The target is bacterial 5-methyltetrahydrofolate-homocysteine methyltransferase.

Target sequence: MTRTELLHKAARERILLLDGAMGSLIQQYKLTEEGFRGERFTQHPSAVQGNNDLLSLTRPDIISAIHEQYLEAGSDIIETNTFNANSISQADYQMEDLVYELNKASAALAAEAARKFSTADKPRFVAGPWDPPTKQPRCHPM

Starting minibinder: VSDSEIDNLEAYILDEEDTTLRPTKRPKDFVLTPEERAAIRKIYALNGGKGNVKVIIYARPRR

Structure prediction before any mutation:
Amino acid sequence: MTRTELLHKAARERILLLDGAMGSLIQQYKLTEEGFRGERFTQHPSAVQGNNDLLSLTRPDIISAIHEQYLEAGSDIIETNTFNANSISQADYQMEDLVYELNKASAALAAEAARKFSTADKPRFVAGPWDPPTKQPRCHPM
Amino acid sequence: VSDSEIDNLEAYILDEEDTTLRPTKRPKDFVLTPEERAAIRKIYALNGGKGNVKVIIYARPRR
Repeated sequence: MTRTELLHKAARERILLLDGAMGSLIQQYKLTEEGFRGERFTQHPSAVQGNNDLLSLTRPDIISAIHEQYLEAGSDIIETNTFNANSISQADYQMEDLVYELNKASAALAAEAARKFSTADKPRFVAGPWDPPTKQPRCHPM
Repeated sequence: VSDSEIDNLEAYILDEEDTTLRPTKRPKDFVLTPEERAAIRKIYALNGGKGNVKVIIYARPRR
């Protein structure tokens, strides 16, 4: 059975729960500018504090922990950490060249967490956020 | 989370032909199990007690 078939089967049998906001849980970590930069971006020329999508590269431990909190709470579907993973939004941080890598890393973290918590009775899924040209989220069979 | 906040969930329908989620009104006979309510409360608490928890329903009613 494909993951897409599994998603439709689960949705026919029960209500599926999405997760909640990433940003509120990130704020609880009270990260500094240096916290957002990690080791990789110590020399980056502009402030990056507040760029939550960047944490998929610099603090993947935090992003994974948040995904796992929602999965442990009972979420069937978790959303990738990609709210601003586009060139327009990342240009504010002079990080528009990272967009592909941000999306790839964020998707990998969500997929790993979903696989870790998936069981035969409660498979878990990953969704992307609403994209600007589309107003509708899409679940990805990972 | 109060019972009224649980009653104000954001609902989505999973597209039958792909994996697209489309907003919908919650059906008036929509009932949550105790397990579903407990999970929703935990998610809401993680979300700082703010916003609506999102649920996905299929086009056909549950039995």

All structures and binding changes here are computational predictions, not experimental observations.

## Variant 1

Binder Phe30 touches target Ile15, while binder Ile56 pairs backbones with target Leu16 and contacts Leu16, Leu18 and Ile77. What follows from Phe30 to Val and Ile56 to Leu?

Result: Computed binding barely moves, so the starting design remains the baseline. Val30 still reaches target Ile15, and Leu56 loses only target Leu18. Both hydrophobic replacements seem adequate.

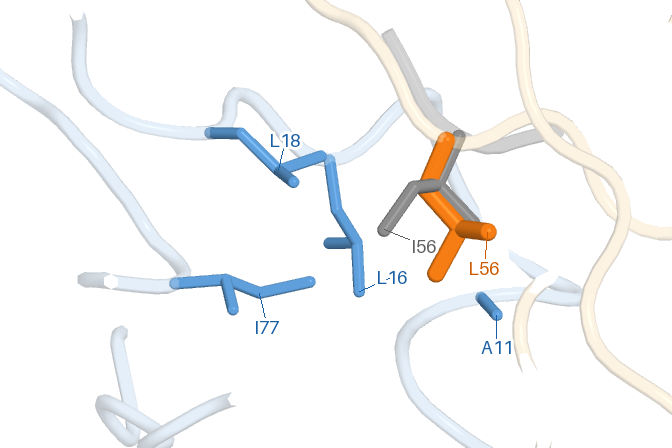
Ile56 to Leu (old side chain gray, new orange) with target Ala11, Leu16, Leu18 and Ile77 (blue). Only one of the repeated predictions is pictured each time, with dashes for its possible hydrogen bonds; some don't hold up in repeat predictions, and the text doesn't count them.

## Variant 2

Glu36, in the binder's second helix, rests against target Ile15, and Ile56, in its third strand, against target Leu16, Leu18 and Ile77. How do Glu36 to Gln and Ile56 to Val fare?

Result: The variant ranks higher, and both edits enter the baseline. Gln36 hydrogen-bonds to the target's Ile15 backbone. Val56 gives up packing against target Leu16 but keeps the backbone pairing, and binder Tyr12 and Leu32 gain contacts. A neutral amide and a smaller strand residue may suit this hydrophobic stretch, though neither is tested alone.

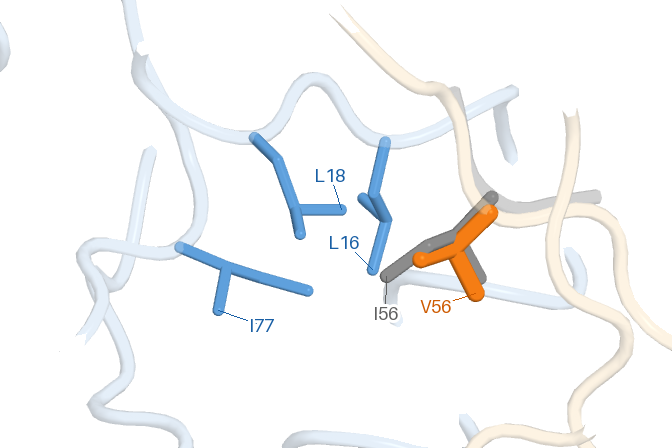
Ile56 to Val with target Leu16, Leu18 and Ile77.

## Variant 3

Binder loop residue Thr19 shares a backbone hydrogen bond with target Cys139, and helical Ala39 grazes target Leu17, Ala73 and Gly74. What do Thr19 to Tyr and Ala39 to Leu do?

Result: Predicted affinity falls sharply. Tyr19 reaches target Thr4, Leu7 and His8, and Leu39 meets target Leu17, but binder Tyr12 and Leu14 lose contacts. The added bulk may displace neighboring packing.

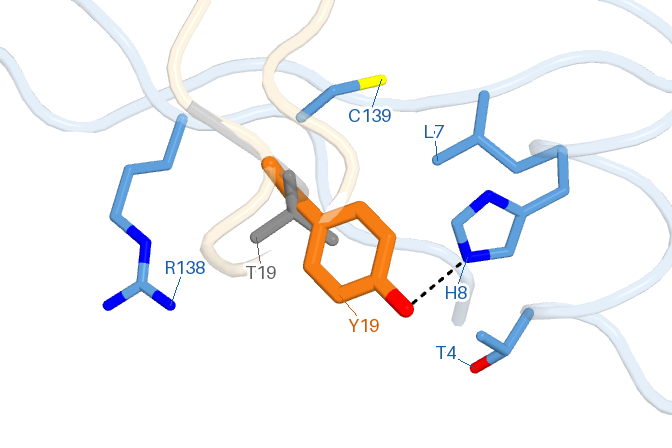
Thr19 to Tyr with target Thr4, Leu7, His8, Arg138 and Cys139.

## Variant 4

In the binder's loops, Asp15 skims target His8 and Lys54 pairs backbones with target Leu18. Do Asp15 to Asn and Lys54 to Val matter?

Result: The pair is predicted to be harmless, and the baseline stays. Asn15 makes a backbone hydrogen bond to target His8. Val54 keeps its pairing and leans on target Leu18, suggesting that the lysine side chain is dispensable.

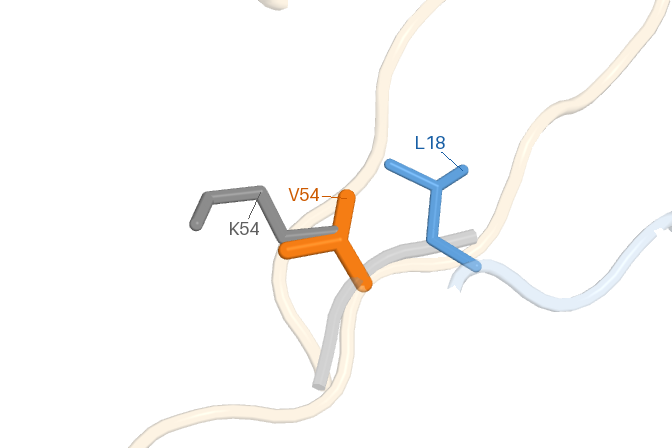
Lys54 to Val beside target Leu18.

## Variant 5

Binder Gln36 and Lys54 hydrogen-bond to the target backbone at Ile15 and Leu18, respectively. What about Gln36 to Ser with Lys54 to Arg?

Result: Computed binding goes down. Arg54 gains a salt bridge to target Glu79 and a bond to the target's Asp19 backbone, but Ser36 loses glutamine's hydrogen bond. Serine is probably too short, and the new charge pair seems not to compensate.

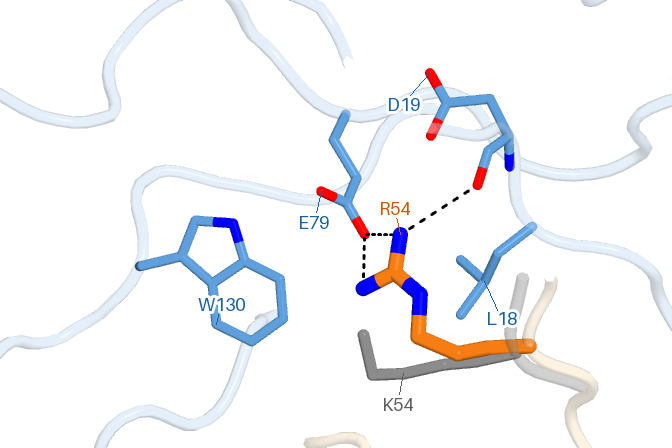
Lys54 to Arg with target Leu18, Asp19, Glu79 and Trp130.

## Variant 6

Ile43, on the binder's second helix, lies against target Tyr70 and Ser75, while Lys54 pairs with target Leu18. Where do Ile43 to Glu and Lys54 to Ala leave the design?

Result: It ranks lower. Glu43 hydrogen-bonds to target Ser75, and Ala54 keeps the backbone pairing. Since position 54 tolerates valine, the likelier cost is partly burying a charge at 43.

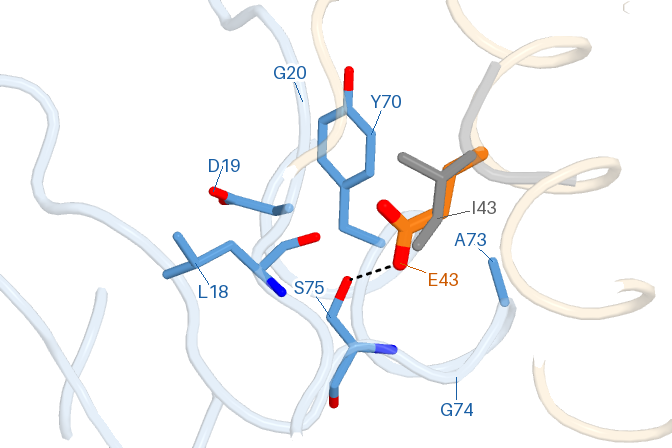
Ile43 to Glu among target residues including Asp19, Tyr70 and Ser75.

## Variant 7

Binder loop residue Glu16 brushes target His8, to which binder Glu17 makes a backbone hydrogen bond. What is the effect of Glu16 to Phe and Glu17 to Asp?

Result: The edits are predicted to be harmful. Phe16 settles against target Arg12, Asp17 has no lasting contact, and binder Arg60 loses its bond to the Arg12 backbone. The lost hydrogen bonds may outweigh the aromatic contact.

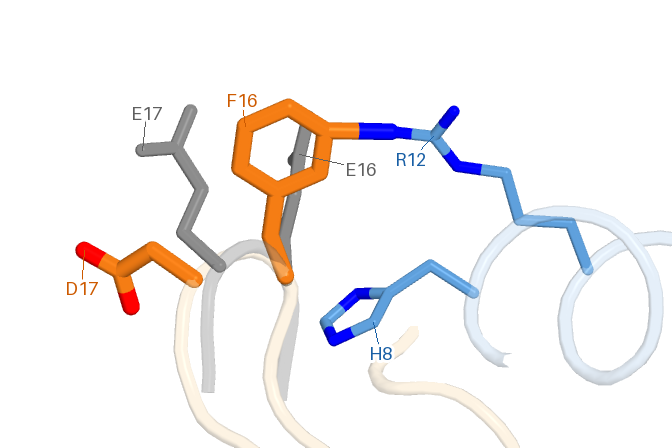
Glu16 to Phe and Glu17 to Asp with target His8 and Arg12.

## Variant 8

Leu21, in the binder's second strand, pairs backbones with target Pro137 and touches Pro137 and Cys139. Binder Phe30 meets target Ile15. How do Leu21 to Tyr and Phe30 to Ile compare with the baseline?

Result: Predicted affinity falls. Ile30 retains its contact, but Tyr21 disengages and binder Thr19 loses its backbone bond to target Cys139. Tyrosine probably fits poorly, loosening this whole segment.

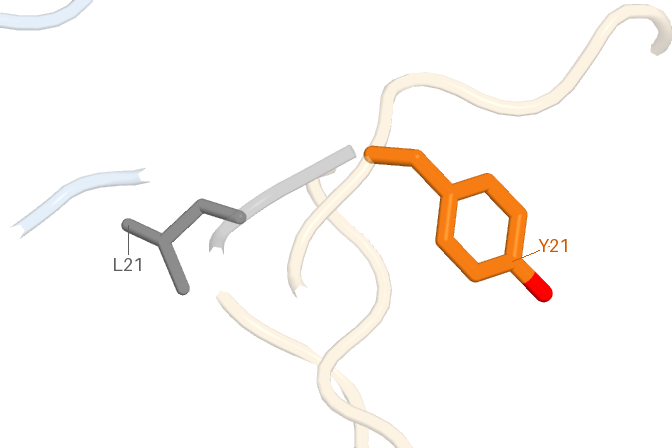
Leu21 to Tyr, with the old binder overlaid on the new pose and no target residue near enough to draw.

## Variant 9

Binder Ile43 contacts target Tyr70 and Ser75, and loop residue Arg60 touches and hydrogen-bonds to target Arg12. What happens with Ile43 to Thr and Arg60 to Ala?

Result: The ranking is essentially unchanged, and neither edit is kept. Thr43 still meets target Tyr70, Ala60 has no stable contact, and binder Thr19 and Gln36 gain contacts. Position 43 apparently accepts a small uncharged residue, and Arg60 looks optional.

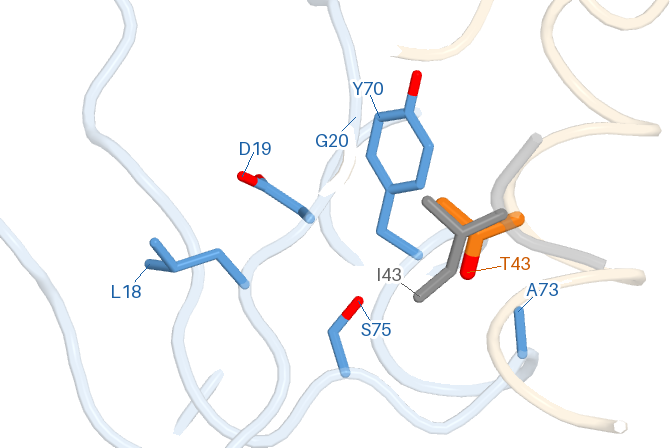
Ile43 to Thr among target residues including Tyr70, Ala73 and Ser75.

## Variant 10

Binder Asn47 hydrogen-bonds to the target's Ser24, Tyr70 and Ala21 backbone. A helical turn away, Ile43 touches target Tyr70 and Ser75. What comes of Ile43 to Lys and Asn47 to Leu?

Result: This variant ranks lower. Lys43 bonds to the target's Ser75 and Leu18 backbone, while Leu47 trades the polar network for contact with target Leu25. Either a buried charge or the lost network could be responsible.

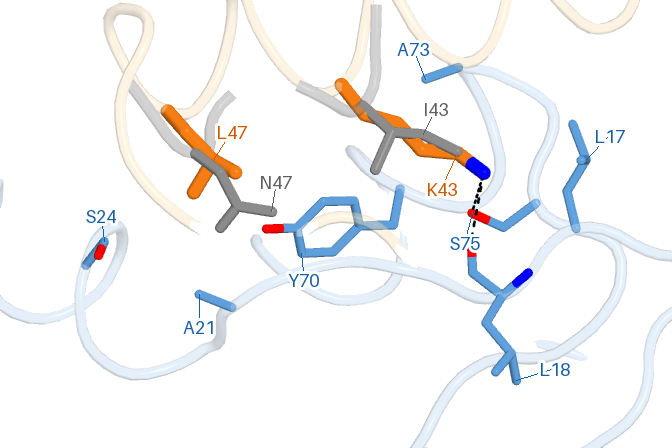
Ile43 to Lys and Asn47 to Leu, with target residues including Ala21, Ser24, Tyr70 and Ser75.

## Variant 11

Binder Leu21 sits against target Pro137 and Cys139, whereas loop residue Asn52 has no consistent partner. How do Leu21 to Tyr and Asn52 to Arg perform?

Result: Computed binding goes down. Arg52 remains unengaged. Tyr21 moves to target Trp130, and the backbone bonds to target Pro137 and Cys139 disappear, again suggesting that tyrosine disrupts this pairing.

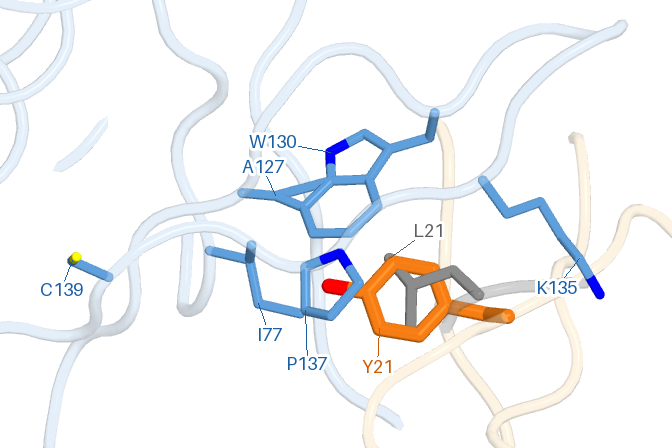
Leu21 to Tyr with target residues including Trp130, Pro137 and Cys139.

## Variant 12

In the binder's loops, Phe30 touches target Ile15 and Asn52 makes no lasting contact. What changes with Phe30 to Leu and Asn52 to Trp?

Result: Predicted affinity holds about level, leaving the baseline in place. Leu30 keeps the contact and Trp52 finds no partner. Position 30 seems to accept varied hydrophobic side chains.

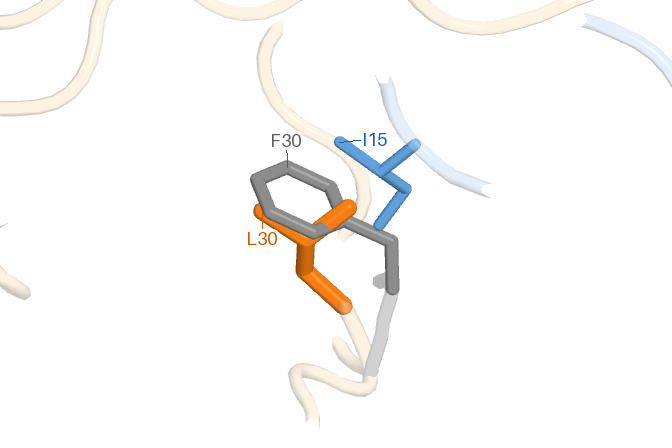
Phe30 to Leu beside target Ile15.

## Variant 13

Binder Ile43 adjoins target Tyr70 and Ser75, and Asn47 bonds to target Ala21, Ser24 and Tyr70. How does Ile43 to Lys fare alongside Asn47 to Ile?

Result: The design ranks far lower. Lys43 bonds as in variant 10, while Ile47 touches target Ser24 and Leu25 without hydrogen bonds. The two variants differ only at 47, where isoleucine's branching near the backbone may suit the helix less than leucine does.

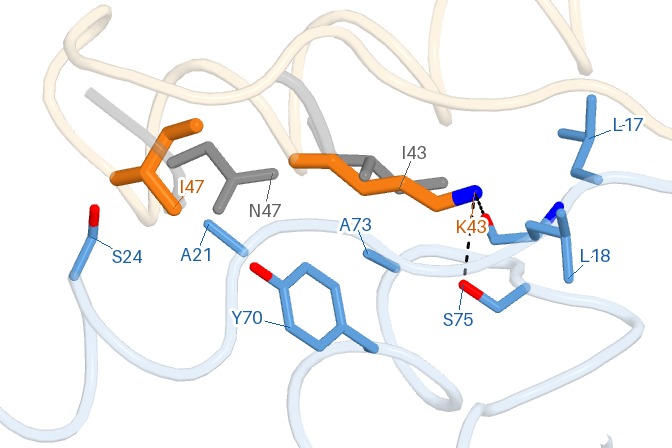
Ile43 to Lys and Asn47 to Ile, with target residues including Ala21, Ser24, Tyr70 and Ser75.

## Variant 14

Binder loop residue Asp18 makes a backbone hydrogen bond to target His8. Binder Val56 pairs with target Leu16 and touches Leu18 and Ile77. What do Asp18 to Tyr and Val56 to Leu bring?

Result: Together they are predicted to be harmful. Tyr18 loses its hold, Leu56 only grazes the target, and binder Tyr12 and Thr20 shed contacts. Leu56 keeps its pairing in variant 1, so Tyr18 or the combination may be shifting the binder.

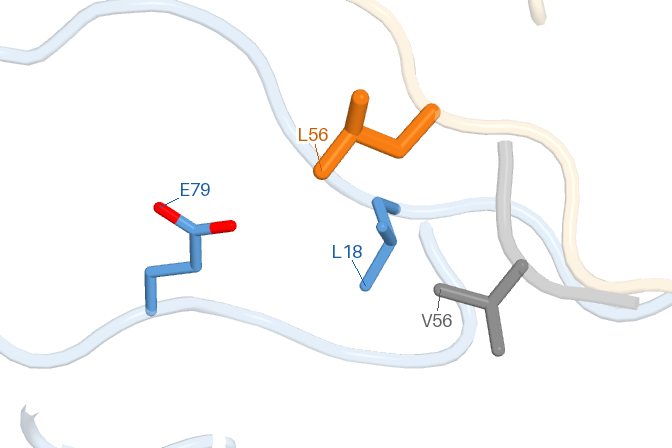
Val56 to Leu with target Leu18 and Glu79, the old binder overlaid on the new pose.

## Variant 15

Binder Thr19 and Val56 pair backbones with target Cys139 and Leu16, respectively. What follows from Thr19 to Ile and Val56 to Phe?

Result: Computed binding goes down steeply. Both pairings vanish, with Ile19 touching target Thr4 and Phe56 scarcely reaching target Leu16 and Leu18. The ring may be too large to let the backbones meet, although the loop edit could contribute.

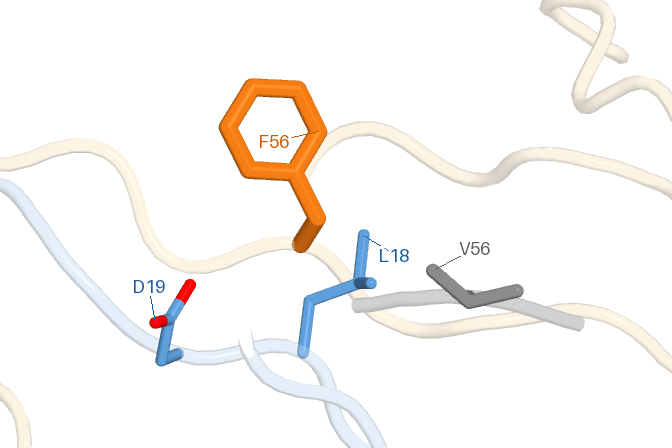
Val56 to Phe with target Leu18 and Asp19, the old binder overlaid on the new pose.

## Variant 16

Binder Ile43 touches target Tyr70 and Ser75. Tyr58, on the binder's third strand, contacts target His8, Ala11 and Arg12, hydrogen-bonding to the last. What about Ile43 to Met and Tyr58 to His?

Result: Predicted affinity rises, and both edits join the baseline. Met43 adds contacts with target Leu17 and Asp19. His58 keeps tyrosine's neighbors but bonds to target His8 instead. Flexible, uncharged methionine may fill its site better, though the gain could come from either edit.

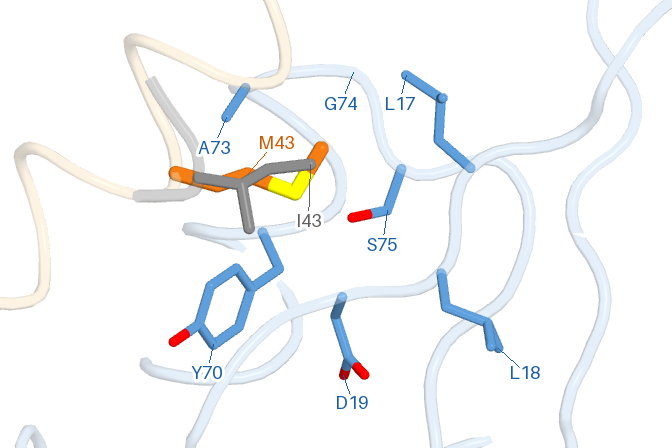
Ile43 to Met among target residues including Leu17, Asp19, Tyr70 and Ser75.

## Variant 17

On the binder's second helix, Ala39 touches target Gly74, and Leu46 contacts target Leu25, Gln69 and Tyr70, with a backbone bond to Gln28. How do Ala39 to Leu and Leu46 to Ile rank?

Result: They rank lower than the new baseline. Leu39 adds target Leu17, while Ile46 keeps its packing but loses the bond to target Gln28. Crowding at 39, also possible in variant 3, or altered branching at 46 may unsettle the helix.

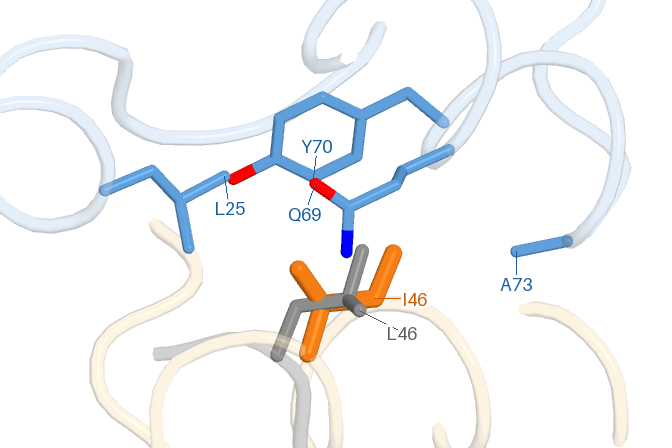
Leu46 to Ile with target Leu25, Gln69, Tyr70 and Ala73.

## Variant 18

Binder Leu21 contacts target Pro137 and Cys139, and Gln36 bonds to the target's Ile15 backbone and touches its Leu17. What results from Leu21 to Phe and Gln36 to Gly?

Result: Predicted affinity falls. Phe21 preserves leucine's contacts and adds target Ile77, but Gly36 loses the hydrogen bond. Glycine, which also tends to destabilize helices, is the likelier cause.

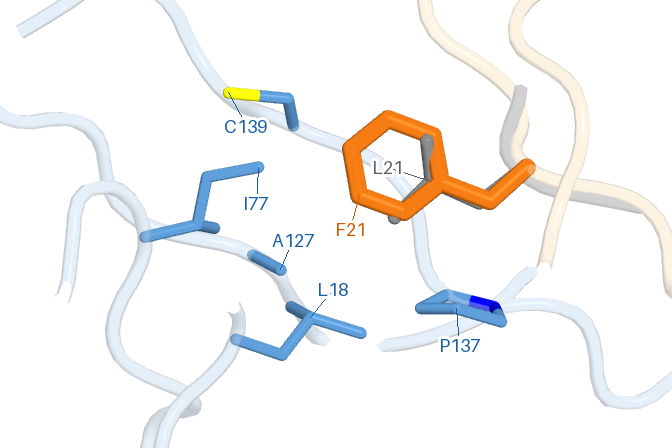
Leu21 to Phe with target Leu18, Ile77, Ala127, Pro137 and Cys139.

## What the target wants

The best design is variant 16, which ranks far higher than the start and carries Glu36 to Gln, Ile43 to Met, Ile56 to Val and Tyr58 to His.

Final sequence: VSDSEIDNLEAYILDEEDTTLRPTKRPKDFVLTPEQRAAIRKMYALNGGKGNVKVVIHARPRR

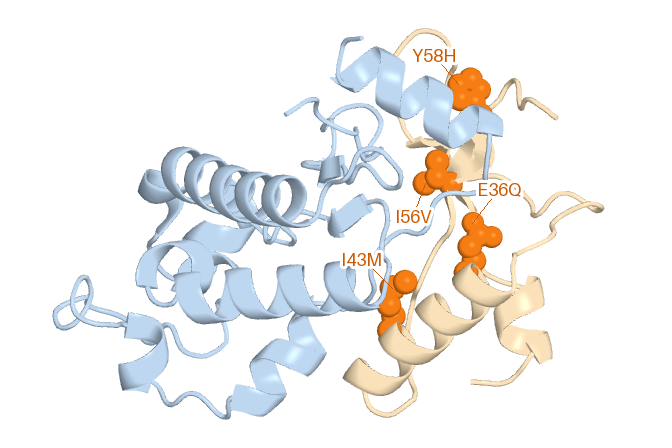
The final complex, with the target pale blue, the binder pale orange and side chains changed from the start as orange spheres.

The predictions favor keeping two stretches of backbone pairing: binder positions 54 and 56 with target Leu18 and Leu16, and binder Thr19 and Leu21 with target Cys139 and Pro137. Compact valine suits 56, with histidine at 58 bonding to target His8. Along the binder's helix, they favor an amide reaching the target backbone at 36, a small residue at 39, a flexible hydrophobic one at 43, leucine at 46 and hydrogen-bonding asparagine at 47. Binder positions 30 and 60 appear more forgiving.

Because edits come in pairs, individual penalties are inferred. The predictions disfavor designs with a charge at 43, hydrophobic replacements at 47, very short residues at 36, tyrosine at 21, phenylalanine at 56 or extra bulk at 19 and 39, even when new contacts appear.